Designing a minibinder for a bacterial carboxymuconolactone decarboxylase-like domain-containing protein

Target sequence: MNKELPEFLREVIKKYPGLWESYEDLGKAVGSVKGLDERCQRLVKLGIAIGSRMEGAVHSHTRKCKKAGISDDAIYHCALLGVTTIGWPSAIAALSWINDILKGFQAPKRGK

Starting binder sequence: SSPILKSLESILDLLEQLNFSGEEIADFFKEDLDKDELTEVIEFMKEEYSDDDNFQEAVEILEELI

Every structure and binding outcome described here is a computer prediction, not a measurement.

1. The first candidate, K6R, performs about the same as the starting design in silico. Lys6, in the binder's first helix, has no consistent contact with the target, and arginine only grazes the target's Pro17 and Glu24. Trading one long, positive side chain for another seems to matter little this far out on the rim. The starting sequence remains the working design.

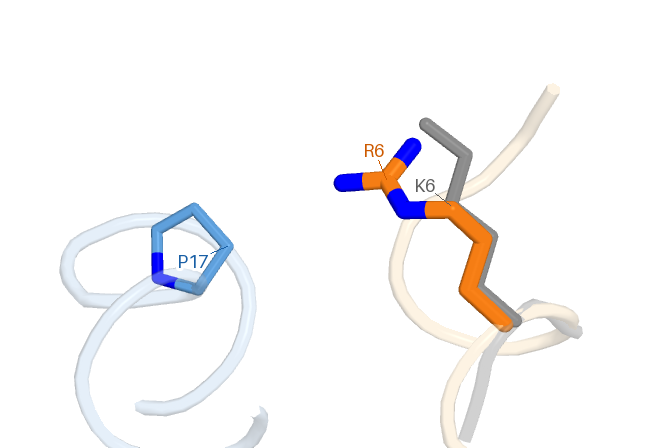
K6R near the target's Pro17, with the old side chain in gray, the new one in orange and target residues in blue. Here and below, any dashes link polar atoms that lie close in one sampled model; a bond that most other predictions lack is treated as absent in the text.

2. The pair S7F/D32E is predicted to leave binding essentially unchanged. In the first helix, Ser7 gives up a hydrogen bond to the target's Glu24, and phenylalanine instead lies against Trp20, Glu21 and Glu24. In the second helix, Glu32 keeps the salt bridges that aspartate makes to the target's Arg10 and Lys14. The ring's extra surface may be offset by the lost hydrogen bond and its acidic surroundings, though the two replacements could also mask each other. Neither is kept.

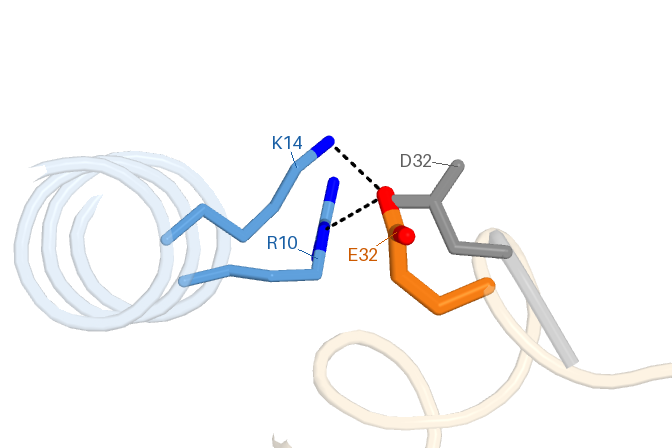
D32E beside the target's Arg10 and Lys14.

3. With N19T, the modelled complex is about as stable as before. Asn19 sits in the loop after the binder's first helix and hydrogen bonds to the target's Glu55, whereas threonine only brushes Glu55 and Gly56. That bond appears dispensable here, at least when another small polar residue takes over. The working design keeps asparagine.

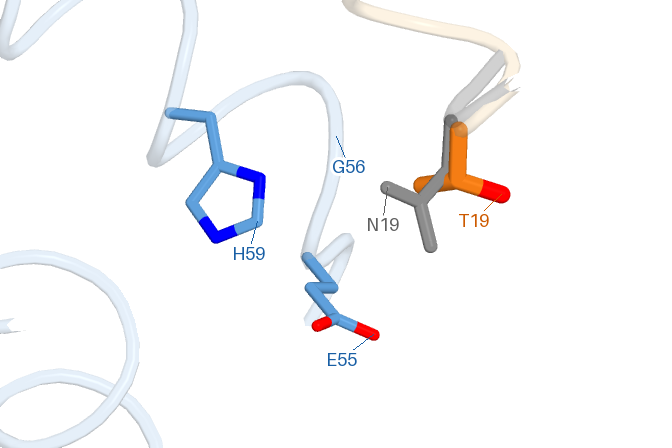
N19T with the target's Glu55, Gly56 and His59.

4. P3F is predicted to strengthen binding. Pro3, near the start of the first helix, hardly reaches the target's Pro17. Phenylalanine spreads across Ile13, Pro17, Trp20 and Glu21, and the likely benefit is that its ring covers a largely nonpolar patch that proline leaves open. Elsewhere, the binder's Lys6 gains a salt bridge to the target's Glu21, while its Gln17 loses touch with Gly56. This candidate becomes the working design.

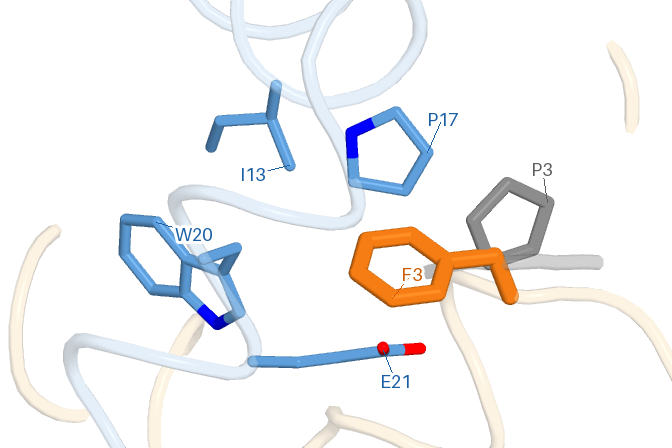
P3F among the target's Ile13, Pro17, Trp20 and Glu21.

5. The candidate D13W/N19K is expected to hurt binding badly. In the working design, Asp13 of the first helix hydrogen bonds to the target's Ser60 and forms a salt bridge with Lys64, while Asn19 bonds to Glu55. The new complex is too uncertain for its contacts to be read. Putting a bulky, uncharged ring in place of a well-paired acid is a plausible cause, but the longer side chain at position 19 may contribute as well. Both replacements are dropped.

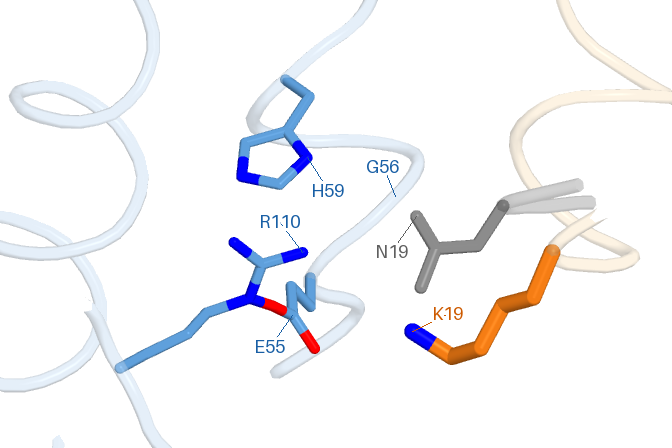
N19K with the target's Glu55, Gly56, His59 and Arg110.

6. Next comes D13N/L14S, which underperforms the working design in silico. Asparagine has aspartate's shape without its charge, and it keeps only faint contact with the target's Ser60 and Lys64. Next door, the binder's Leu14 rests on the target's Leu9 and Trp20, but the smaller serine reaches only Trp20. The binder's Glu31 picks up a salt bridge to Arg10, and its Lys6 loses the one to Glu21. Either the missing charge or the thinner hydrophobic contact could explain the decline, and the pair is discarded.

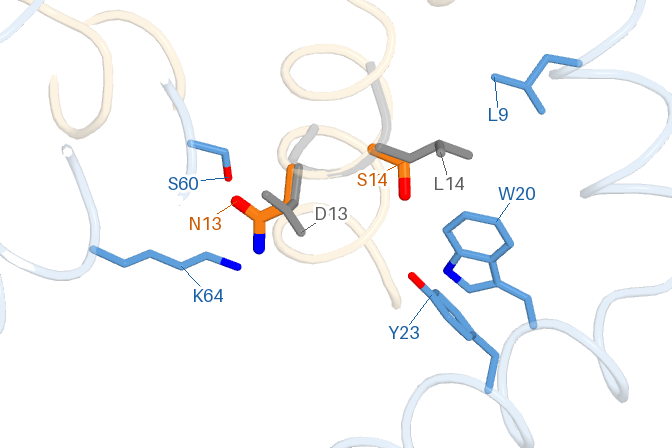
D13N/L14S with the target's Leu9, Trp20, Tyr23, Ser60 and Lys64.

7. Together, S7K/D52S are predicted to stabilize the complex. Lysine at position 7 lies along the target's Trp20, Glu21 and Glu24, and turns serine's hydrogen bond with Glu24 into a salt bridge. It covers the same residues that phenylalanine does in candidate 2, but adds a charge that suits this acidic stretch. In the loop after the binder's third helix, Ser52 gives up aspartate's salt bridge to the target's Arg63. Lysine looks the likelier source of the gain, although neither replacement is tested alone. Both enter the working design.

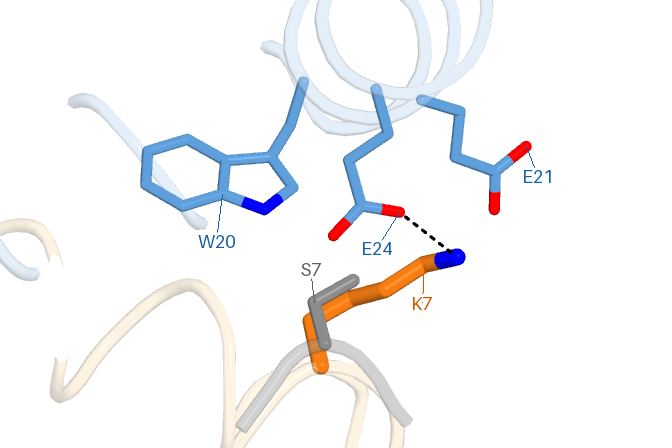
S7K alongside the target's Trp20, Glu21 and Glu24.

8. F3W/Y49R underperforms by a wide margin in silico. Tryptophan still covers the target's Ile13, Pro17 and Trp20, but loses Glu21. The binder's Tyr49, just past the third helix, leans on the target's Arg63, and arginine there brings two positive charges together. Contacts also shift along the first helix: Asp13 loses its hydrogen bond to the target's Ser60 and Gln17 gains one, while Ile11 leaves the target's Ile13. Charge repulsion, an oversized ring or both may be unsettling the fit. The working design keeps Phe3 and Tyr49.

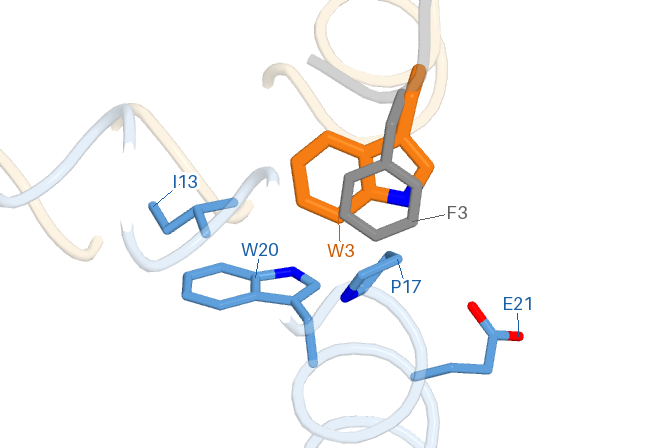
F3W with the target's Ile13, Pro17, Trp20 and Glu21.

9. The single replacement L14F is expected to help binding. Phenylalanine meets the same target residues as leucine, Leu9 and Trp20, so the gain may come from a larger, flatter side chain filling this hydrophobic site more fully. That reading also fits the poorer showing of the candidate with serine here. Nearby, the binder's Lys7 adds a salt bridge to the target's Glu21, and its Ile11 loses contact with Ile13. Phe14 is carried forward.

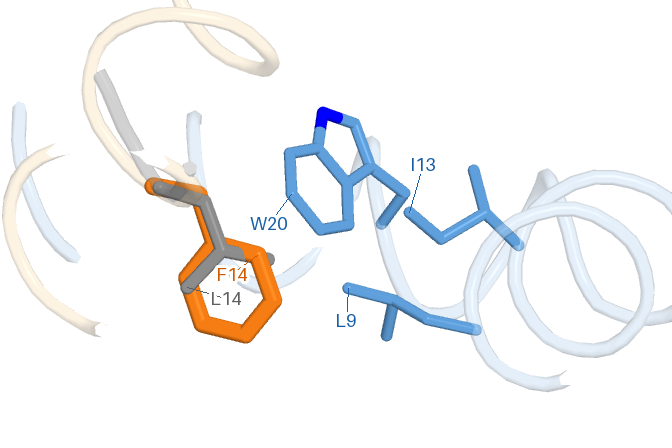
L14F against the target's Leu9, Ile13 and Trp20.

10. L38I makes no appreciable difference to predicted binding. The position lies in the binder's third helix, and neither leucine nor isoleucine makes lasting contact with the target. A swap between similar side chains away from the interface gives the target little to respond to, and Leu38 stays.

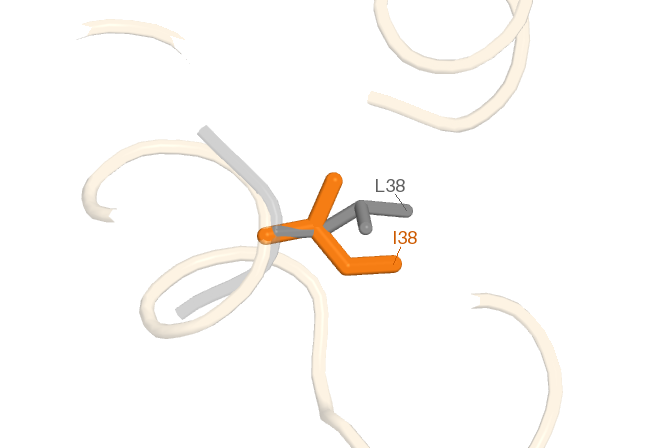
L38I, with no target residue close enough to be drawn.

11. The candidate carrying L18M comes out level with the working design in silico. At the end of the first helix, Leu18 just skims the target's Leu9, and methionine skims both Leu5 and Leu9. The flexible side chain suits these nonpolar neighbors, but apparently buries too little of them to count. It is not adopted.

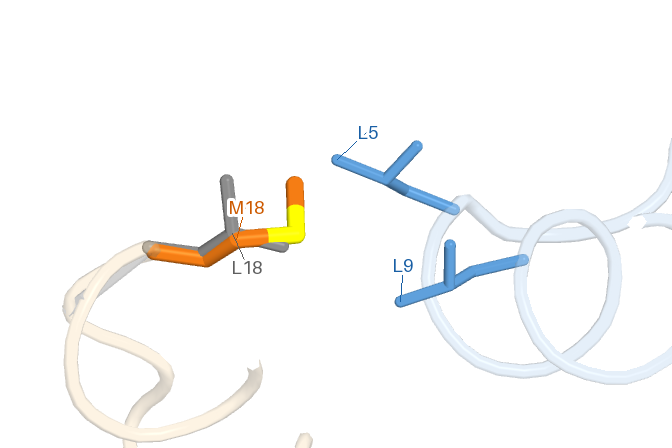
L18M near the target's Leu5 and Leu9.

12. E16M/E31D outperforms the working design in silico. Glu16, in the first helix, lies against the target's His59 and Ser60 and forms a salt bridge with Arg63. Methionine gives up the charge but makes close contact with all three. In the second helix, Glu31 sits near the target's like-charged Glu7, while the shorter aspartate avoids it and lightly touches Arg10. The binder's Asp51 also settles against the target's Arg63 and Ile101, and Glu48 gains a backbone hydrogen bond to Arg63. Closer packing around that arginine and relief of repulsion could both contribute. The two replacements join the working design together.

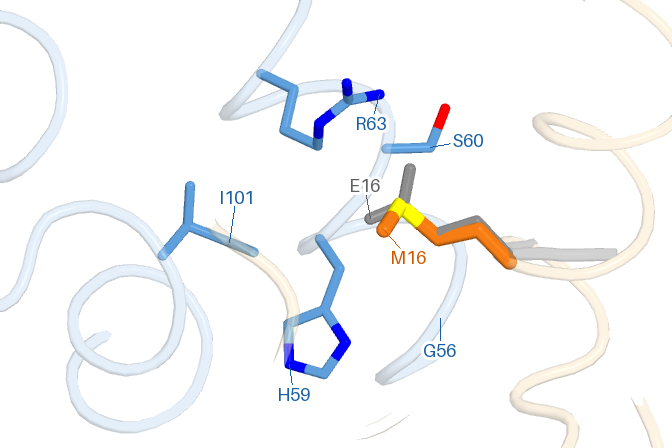
E16M with the target's Gly56, His59, Ser60, Arg63 and Ile101.

13. N19L is predicted to destabilize the complex severely. Leucine touches the target's Glu55 and Gly56, as asparagine now does, but cannot hydrogen bond to Glu55. Since threonine loses that bond without penalty in candidate 3, its absence is probably not the whole explanation. A larger, wholly nonpolar side chain may sit poorly against the acid or suit the binder's loop less well. Asn19 is retained.

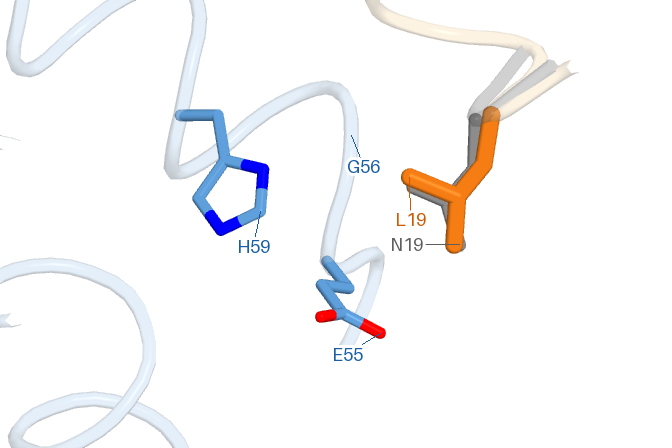
N19L with the target's Glu55, Gly56 and His59.

14. The combination N19K/D27N is predicted to weaken binding. Lys19 keeps the contacts with the target's Glu55 and Gly56 and forms a salt bridge to Glu55. In the second helix, Asn27 stays against the target's Pro6, like the aspartate before it, and adds a backbone hydrogen bond to Arg10. These contacts look favorable and do not account for the result. A preference for small polar residues at position 19 would fit every variant tried there, but D27N cannot be ruled out. The working design is unchanged.

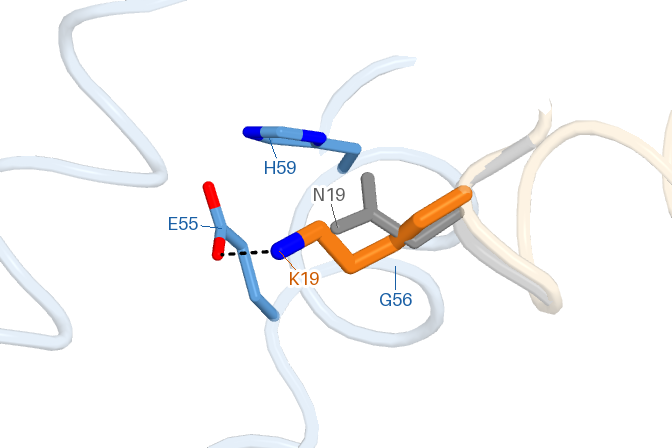
N19K beside the target's Glu55, Gly56 and His59.

15. S1E is expected neither to help nor to hurt. Ser1, at the binder's tip, touches the target's Lys14. Glutamate could in principle pair with that lysine, but it finds no stable partner, perhaps because the chain end is mobile. Serine stays.

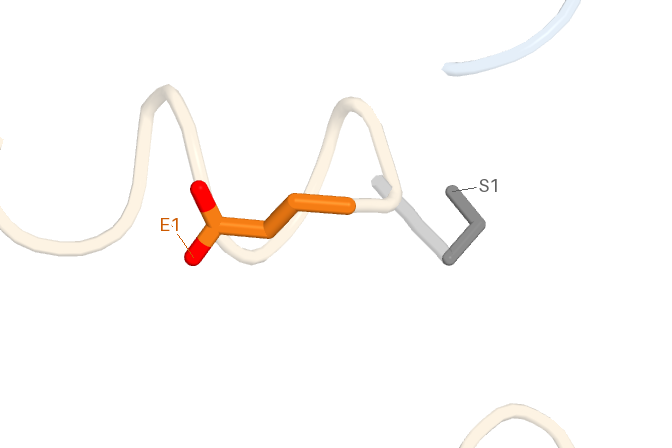
S1E with the old binder superimposed on the new pose and no target residue near enough to be drawn.

16. With E24Q, predicted binding holds steady. The binder's Glu24, in the second helix, rests against the target's Pro6, and glutamine does the same. This contact seems to depend on the side chain's shape more than its charge, and the replacement is not kept.

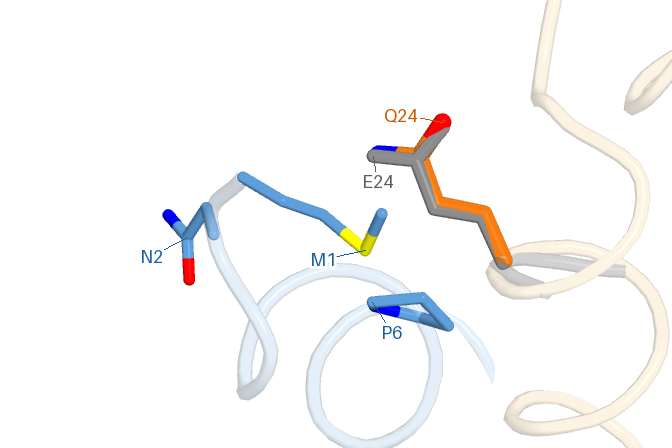
E24Q with the target's Met1, Asn2 and Pro6.

The best design overall is candidate 12, which carries P3F/S7K/L14F/E16M/E31D/D52S. It far outperforms the starting design in silico, and its interface is predicted with confidence.

Final binder sequence: SSFILKKLESILDFLMQLNFSGEEIADFFKDDLDKDELTEVIEFMKEEYSDSDNFQEAVEILEELI

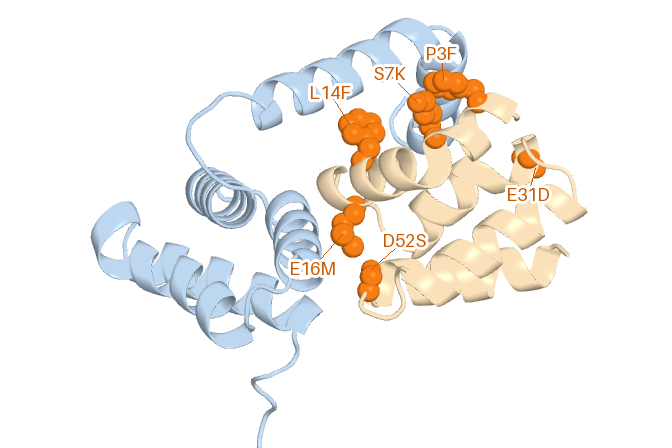
The whole final complex, with the target in pale blue, the binder in pale orange and the side chains that differ from the start as orange spheres.

The predictions favor a binder that covers the target's nonpolar surface at Leu5, Pro6, Leu9, Ile13, Pro17 and Trp20. Phenylalanines at binder positions 3 and 14 have the clearest support, since each helps on its own. Ile11, Phe20 and Phe28 complete this modelled core, though they are never varied.

Around the core, the favored designs match the target's charges. Lysine at binder position 7 faces Glu21 and Glu24, aspartate at 13 meets Ser60 and Lys64, and an acid at 32 pairs with Arg10 and Lys14. The target's Arg63 is surrounded by the binder's Met16, Tyr49 and Asp51, and the shorter acid at position 31 stays clear of Glu7. These preferences are less certain, because they rest on paired replacements or on modelled contacts alone.

Binder position 19, beside the target's Glu55 and Gly56, does best in the predictions with a small polar side chain, and leucine there is the clearest thing to avoid. The paired replacements also caution against lysine at 19, losing the acid at 13, shrinking position 14, enlarging Phe3 to tryptophan or placing a positive charge next to the target's Arg63. The replacements tried at binder positions 1, 6, 18, 24 and 38 offer no predicted gain.